# Shaping a nanobody against TusB

A tyrosine stands on a β-strand of TusB, a sulfurtransferase complex subunit from Buchnera aphidicola, with a helix and several loops nearby. This is the site for our binder, a nanobody of 125 residues. The structures and binding effects described here all come from computation, and none has been measured.

Target sequence: MLHTLMQSPFKTDMTSLLHFLKPADDFLALQDGVLVSFKKNFFLKLLLTSNANLYVLDADLKARGLINKASDSFLKITYKDFISLTKINKIQMNW

Starting nanobody: QVQLVESGGGSVQAGGSLRLSCAASGQTISNYAMGWFRQAPGKEREGVAALTARGAITYYADSVKGRFTVSLDNAKNTVYLQMNSLKPEDTALYYCAAGLGNKGLIKKPSDVDYWGQGTQVTVSA

This is the structural model for those sequences.
Amino acid sequence: MLHTLMQSPFKTDMTSLLHFLKPADDFLALQDGVLVSFKKNFFLKLLLTSNANLYVLDADLKARGLINKASDSFLKITYKDFISLTKINKIQMNW
Amino acid sequence: QVQLVESGGGSVQAGGSLRLSCAASGQTISNYAMGWFRQAPGKEREGVAALTARGAITYYADSVKGRFTVSLDNAKNTVYLQMNSLKPEDTALYYCAAGLGNKGLIKKPSDVDYWGQGTQVTVSA
């Protein structure tokens, strides 16, 4: 399953997101959702323990000047990579 | 635990092609980041090609981009490396590799949790 976070984690029902996030799911942060990828983010430890595959859109980090703040536990990906994630995941959940 | 066994190595002339196979047992490899590494004599082991879990995203070293293709066959639990337009500098021992957890892409030896034993590729001028 692909989970996408487009809004700030502070404006999102993160409790429900973390409840549905299963091992081997794909999690992609994009737009303002990229804030969840930060090294000092409150939710980072919980995301890491989920054993989901963690991705962040590189373009949205770059547009906000935040490339160096993202945790190395998130793979920075392109829009082409995002399209590939949607193709291999039959179910998508937007948060 | 996963066990990785490479095959398909050999000798070819420059410009030739080879297809390496990495058969996995013990676990379903689509759940792992998978990759190919190589080590030439006197050099450090280097990443060549990699796949994220389930093969959605691929990575290639600049030296092989456009010539090598990595792919996954879930039904056979096997990763392939198609090597085209081979050059003498591609001569190396080639290793299949797997990374556990949320490793993303395994680009460096430190990212690797399981190694195969390696298969030799020799490209003559």
């Amino acid at each position: 399953m692909l989970h996408t976070l487009m809004q700030s984690p502070f404006k999102t029902d993160m409790t429900s997101l973390l409840h549905f996030l299963k091992p081997a799911d794909d999690f992609l942060a994009l737009q303002d959702g990229v804030l969840v990828s930060f090294k000092k983010n409150f939710f980072l430890k919980l995301l890491l323990t989920s054993n989901a595959n963690l991705y962040v859109l590189d373009a949205d980090l770059k547009a906000r000047g935040l490339i160096n703040k993202a945790s190395d536990s998130f793979l920075k990906i392109t829009y082409k990579d995002f399209i590939s994630l949607t193709k291999i995941n039959k179910i998508q959940m937007n948060w | 635990q996963v066990q990785l066994v490479e095959s398909g190595g050999g000798s070819v002339q420059a410009g030739g092609s080879l297809r390496l196979s990495c058969a996995a047992s013990g676990q379903t490899i689509s759940n792992y980041a998978m990759g190919w590494f190589r080590q030439a004599p006197g050099k450090e082991r280097e990443g060549v090609a990699a796949l994220t879990a389930r093969g959605a995203i691929t990575y290639y070293a600049d030296s092989v981009k456009g010539r090598f293709t990595v792919s996954l066959d879930n039904a056979k639990n096997t990763v392939y490396l198609q090597m085209n337009s081979l050059k003498p500098e591609d001569t190396a021992l080639y290793y299949c590799a797997a990374g556990l957890g949320n490793k993303g892409l395994i680009k460096k030896p430190s990212d690797v949790d399981y190694w195969g034993q390696g298969t030799q590729v020799t490209v003559s001028a």

Residues are numbered sequentially along each chain, without an antibody numbering scheme. The tyrosine is target Y55, and in the starting model it meets I57 of the nanobody's CDR2 loop. Every change below is to the nanobody, and each step is built on, and compared with, the best design so far.

## CDR2 and the target's strands

Problem 1. What happens with T52R and I57R in CDR2, together with L105N in CDR3?

Solution. The modelled interface deteriorates sharply, and the starting design stays. Before the changes, binder I57 rests against target Y55, I77 and D81, binder L105 lies on target L75, and binder T52 grazes Y55 and L75. Afterwards the nanobody cannot be placed reliably. Charged and polar groups probably suit this largely hydrophobic surface poorly, though no single change can be blamed.

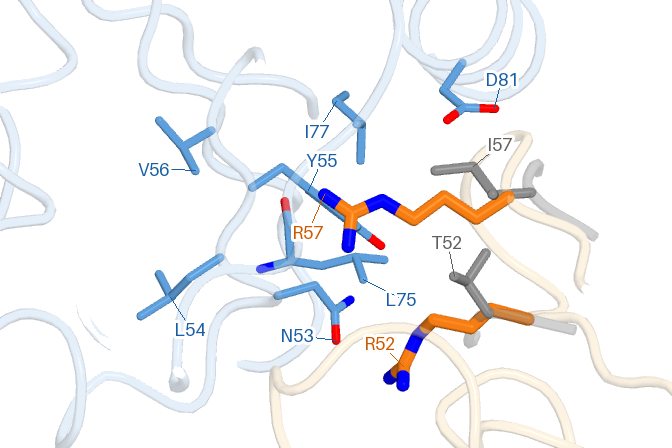
I57R and T52R near target Y55, L75 and I77, with the variant laid onto the earlier pose; close-ups show old side chains in gray, new ones in orange and target residues in blue. Each close-up shows one of several predicted models, with close polar atoms joined by dashes; a bond that most other predictions lack is treated as absent in the text.

Problem 2. How does R54K, which swaps one positive side chain for another in CDR2, fare?

Solution. The modelled interface improves, and K54 is carried forward. Like the arginine, the lysine forms a salt bridge with target D26, hydrogen-bonds to the backbone of target A24 and leans on target I88. It gives up a hydrogen bond to target N89, so the contacts alone do not explain the gain.

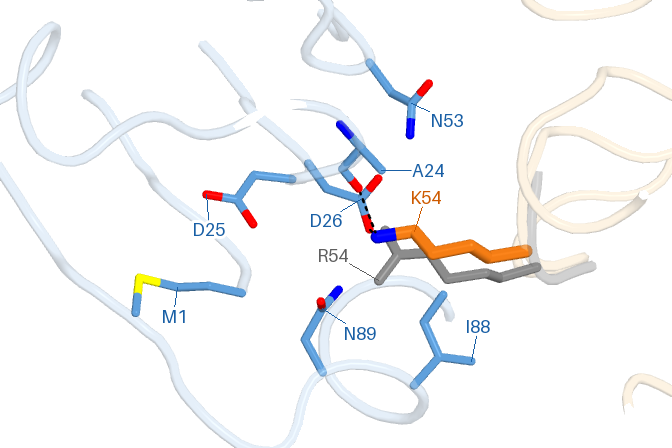
R54K with target A24, D26, I88 and N89.

Problem 3. What follows from K54H and I57H in CDR2, plus N102L in CDR3?

Solution. A large deterioration of the modelled interface follows, so the set is dropped. No dependable pose remains. Histidine is shorter than lysine and mostly neutral, making it an unlikely partner for target D26, and it is more polar than the isoleucine that lay against target Y55. Leucine also lacks the amide of binder N102, which hydrogen-bonded to the backbone of target A52. Any of these could contribute.

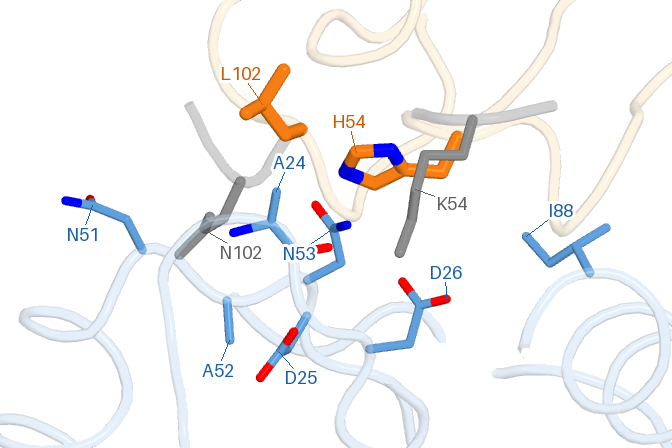
K54H and N102L near target A24, D26 and A52, with the variant laid onto the earlier pose.

Problem 4. What does A53P do in CDR2?

Solution. It improves the modelled interface and joins the best design so far. The alanine only brushes target N53 and Y55, whereas the proline ring settles against N53. Proline also restricts the backbone, which may steady the loop beside binder K54.

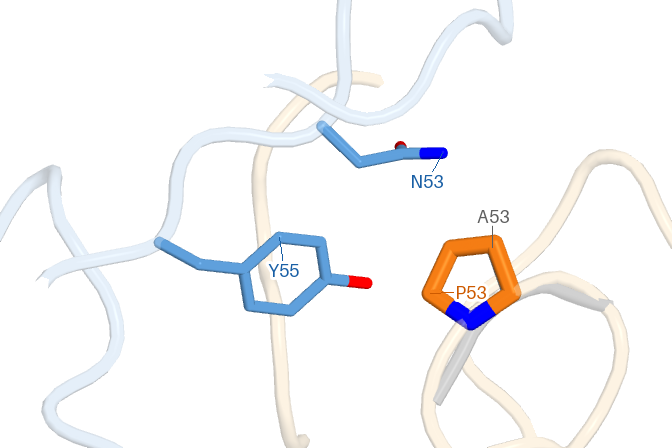
A53P beside target N53 and Y55.

Problem 5. How does the design respond to K54N?

Solution. The modelled interface deteriorates greatly, and lysine stays. The asparagine hydrogen-bonds to target D26 and Y55 and still touches target I88, but the salt bridge and the bond to the target A24 backbone are gone. Neutral hydrogen bonds seem a poor substitute for a long, positive side chain facing an aspartate.

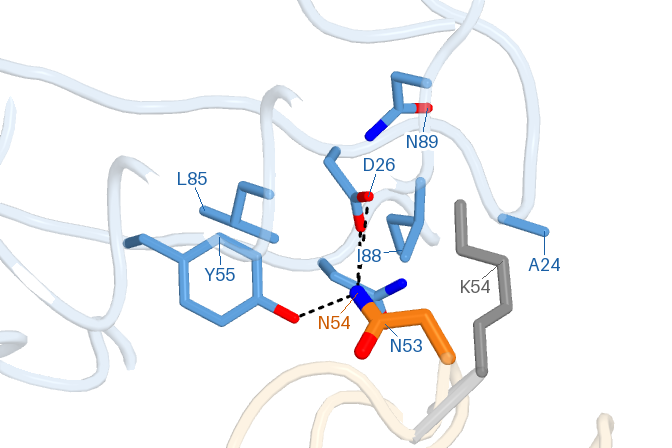
K54N with target A24, D26, Y55 and I88.

Problem 6. What comes of combining P53L and I57K in CDR2 with N102S in CDR3?

Solution. The modelled interface deteriorates severely, and none of these changes is kept. The prediction offers no trustworthy arrangement of the complex. Gone are the proline against target N53, the isoleucine against target Y55 and D81, and the asparagine that reached the target A52 backbone. A looser loop or a charge on the aromatic surface might be responsible, but this step cannot separate the causes.

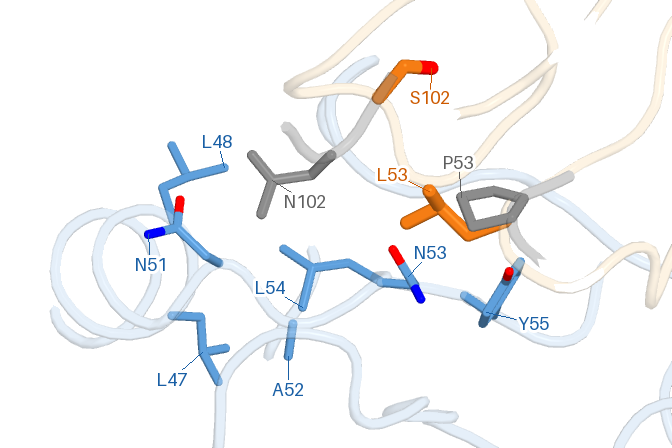
N102S and P53L near target A52, N53 and Y55, with the variant laid onto the earlier pose.

## CDR3, CDR1 and the surface around target N53

Problem 7. What is the effect of L105F in CDR3?

Solution. The modelled interface deteriorates, so leucine remains. Both side chains lie against target L75, and the larger ring finds no new partner. The contacts give no clear reason, although a flat ring may fit here less well than a branched chain.

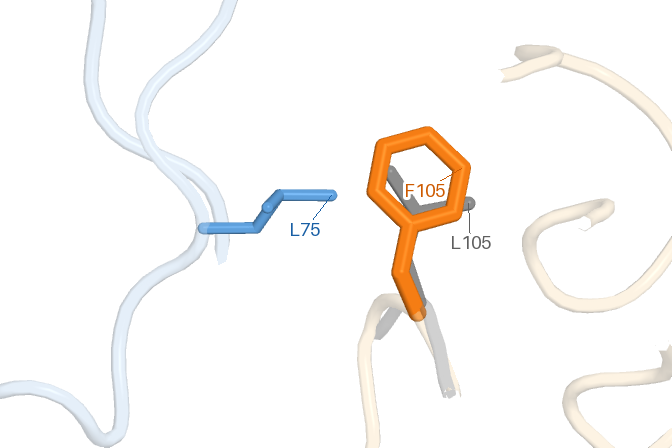
L105F beside target L75.

Problem 8. What does N31R bring to CDR1?

Solution. The modelled interface is essentially unchanged, and the change is not adopted. The asparagine skims target A24, and the arginine makes no lasting contact with the target. A long polar side chain left in solvent plausibly costs little and adds little.

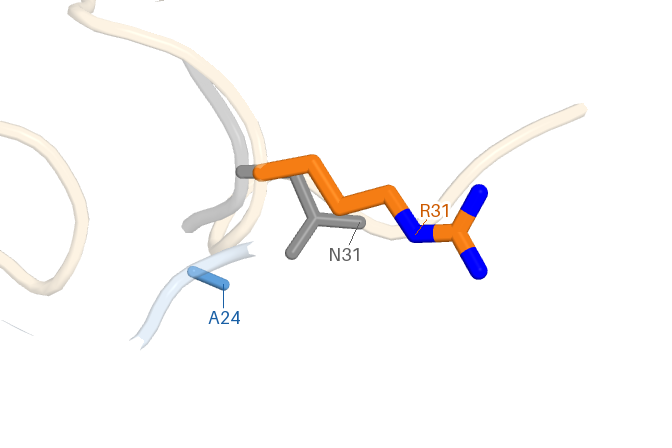
N31R near target A24.

Problem 9. And G101F, which gives a CDR3 glycine an aromatic ring?

Solution. The modelled interface holds about level, so the best design so far keeps its glycine. Where glycine hardly reaches target N53, phenylalanine spreads across target N53, Y55 and L75. The backbone of binder S30 also gains a hydrogen bond to N53, and binder T52 closes on Y55. Why these additions bring no net benefit is unclear.

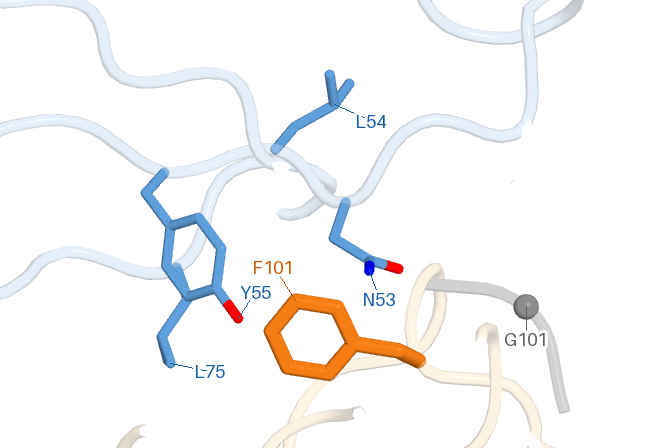
G101F with target N53, Y55 and L75, the old binder laid onto the new pose.

Problem 10. How do I57V in CDR2 and G104D and L105F in CDR3 fare together?

Solution. Together they make the modelled interface deteriorate and are set aside. Valine keeps the isoleucine's contacts with target Y55 and D81 and adds target I77. Binder D104 presses on target L75, which the glycine only grazed, while binder F105 loses steady contact. Elsewhere, binder T52 touches and hydrogen-bonds to Y55, and binder N102 meets target N53. Trading a leucine for a carboxylate beside L75 looks unfavorable, but L105F is already harmful alone, so the other changes cannot be judged.

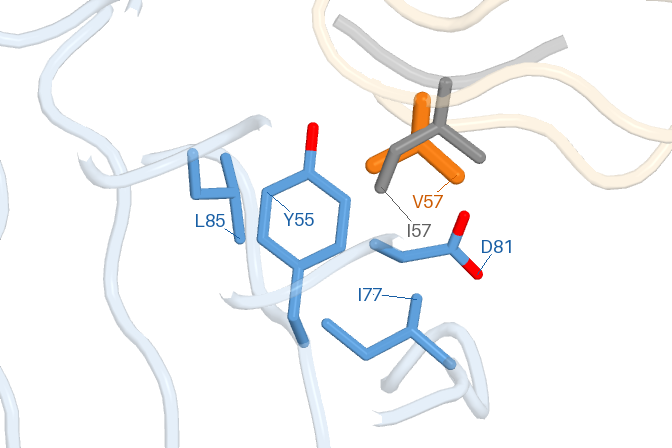
I57V with target Y55, I77, D81 and L85.

Problem 11. What if S30D and N31R in CDR1 are made along with G101F in CDR3?

Solution. The modelled interface improves, and all three changes are carried forward. Binder S30 had no stable contact, but D30 touches target A24 and hydrogen-bonds through its backbone to target N53. Binder R31 now lies along target A24 and N51, hydrogen-bonding to the latter. Binder F101 again covers target N53, Y55 and L75, and binder T52 meets Y55, while binder K54 leaves target I88.

N31R and G101F are each neutral alone, and S30D is not tested separately. The gain could come from the aspartate or from the changes supporting one another.

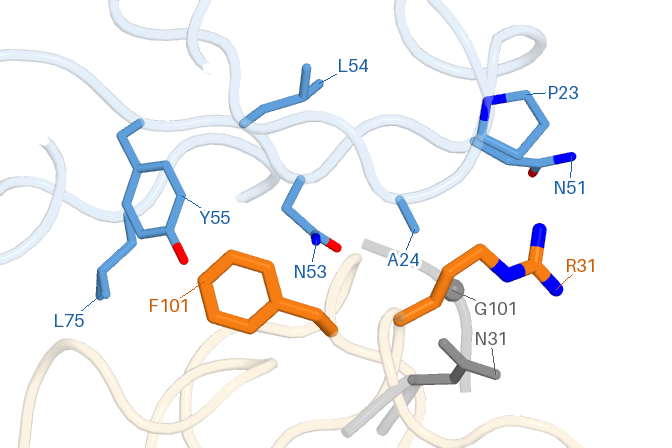
N31R and G101F with target A24, N51, N53, Y55 and L75.

Problem 12. What does the extra hydroxyl of F101Y do?

Solution. With it the modelled interface deteriorates, and phenylalanine is retained. The ring leaves target N53, Y55 and L75 for target N51. Binder D30 and R31 lose touch with target A24, and D30 loses its backbone bond to N53. CDR2 gains contacts with target I77, S84 and I88, apparently too little to compensate. The hydroxyl may be hard to accommodate where the plain ring sits.

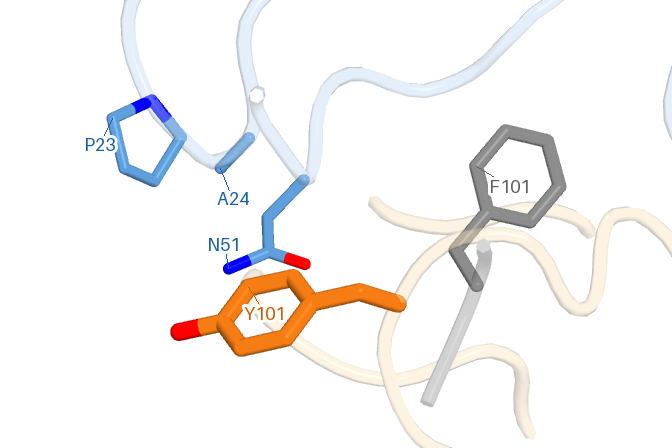
F101Y near target P23, A24 and N51, the old binder laid onto the new pose.

## The target's helix and the flanks of the site

Problem 13. How does K54I play out in CDR2?

Solution. The modelled interface deteriorates drastically, leaving K54 in place. The nanobody no longer has a credible pose. Isoleucine can supply neither the salt bridge to target D26 nor the side-chain hydrogen bond to the target A24 backbone. Together with K54N, this suggests that the position needs positive charge and reach.

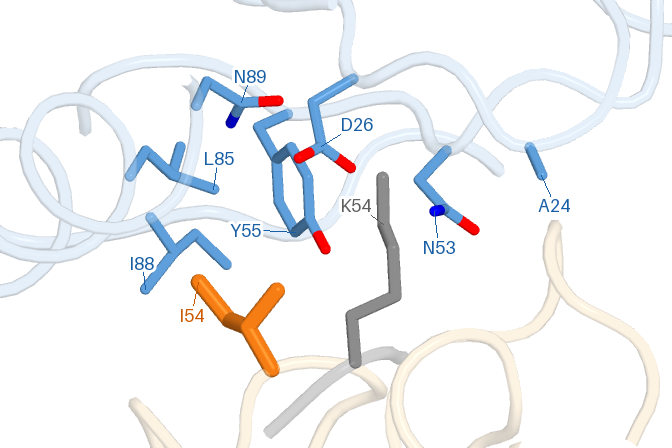
K54I with target A24, D26 and I88.

Problem 14. What results from A56Q, also in CDR2?

Solution. The result is a steep deterioration of the modelled interface, and alanine stays. The alanine nestles against L85 and I88 on the target's helix. Glutamine keeps those contacts, adds target S84 and hydrogen-bonds to target Y55, while binder K54 presses against target D26. These gains do not explain the outcome; perhaps a long polar side chain is costly to fit against a hydrophobic patch.

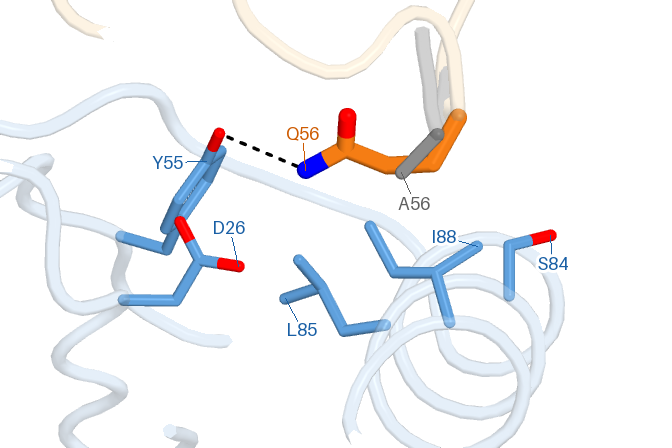
A56Q with target Y55, S84, L85 and I88.

Problem 15. What happens when D30F, A56Q and F101Y alter all three CDRs at once?

Solution. The modelled interface deteriorates heavily, and the combination is discarded. The nanobody adopts a different pose. Binder position 30 moves from target A24 and N53 to target I77, D81 and L85. Binder Q56 has no settled contact with the helix or elsewhere, and binder Y101 abandons the strands and only skims target D72. A56Q and F101Y each do harm alone, so the part played by D30F is uncertain.

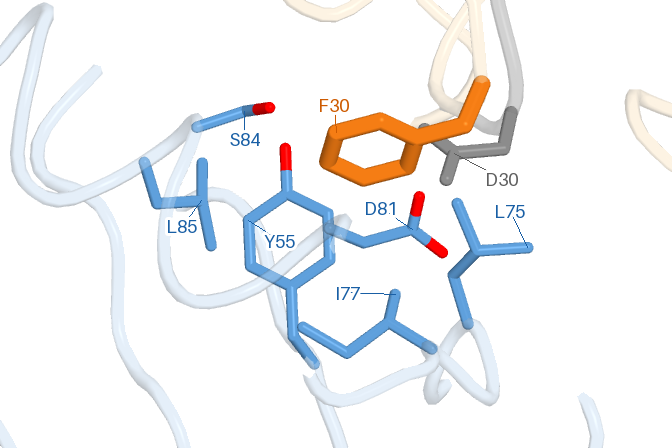
D30F with target I77, D81 and L85, the old binder laid onto the new pose.

Problem 16. What is the effect of L105A in CDR3?

Solution. The modelled interface deteriorates, and L105 is kept. Leucine sits against target L75, which alanine can scarcely reach. Since phenylalanine also does worse, this spot appears to prefer a medium-sized aliphatic side chain.

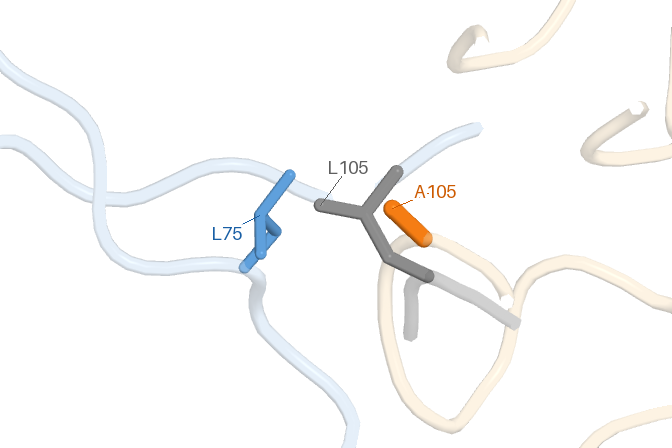
L105A beside target L75.

Problem 17. How does A56S, which adds a hydroxyl in CDR2, fare?

Solution. Serine makes the modelled interface deteriorate, so alanine remains. Contacts with target L85 and I88 persist, and the backbone gains a hydrogen bond to target S84. Nothing visible is lost, but burying a polar group against these hydrophobic residues may carry a cost, as it may for glutamine.

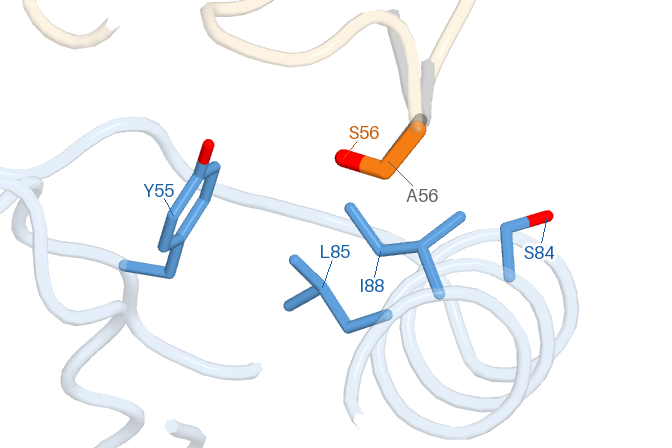
A56S with target S84, L85 and I88.

## The whole interface

The best design overall is the one from step 11, carrying S30D, N31R, A53P, R54K and G101F. Its modelled interface is greatly improved over the start and is predicted with confidence.

Final nanobody: QVQLVESGGGSVQAGGSLRLSCAASGQTIDRYAMGWFRQAPGKEREGVAALTPKGAITYYADSVKGRFTVSLDNAKNTVYLQMNSLKPEDTALYYCAAGLFNKGLIKKPSDVDYWGQGTQVTVSA

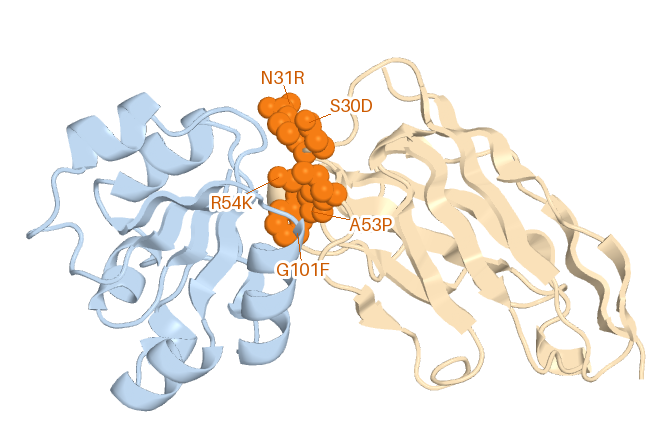
The whole final complex, with the target in pale blue, the binder in pale orange and the side chains that differ from the start as orange spheres.

The predictions favor a long, positive side chain at binder position 54, facing target D26 and the A24 backbone, with lysine ahead of arginine. Beside it, they favor proline at 53 against target N53 and a small, nonpolar alanine at 56 against target L85 and I88.

Across the target's strands, the preferred cover is hydrophobic: binder I57 on target Y55, binder L105 on target L75, and binder F101 spanning target N53, Y55 and L75. The benefit of F101 appears only in company with binder D30 and R31, which engage target A24, N51 and N53.

The predictions argue against asparagine or isoleucine at binder position 54, polar side chains at 56, tyrosine at 101, and alanine or phenylalanine at 105. Charged or polar replacements at 57 also look risky, though they are tried only in combinations. On this target, extra contacts alone are an unreliable sign of better predicted binding.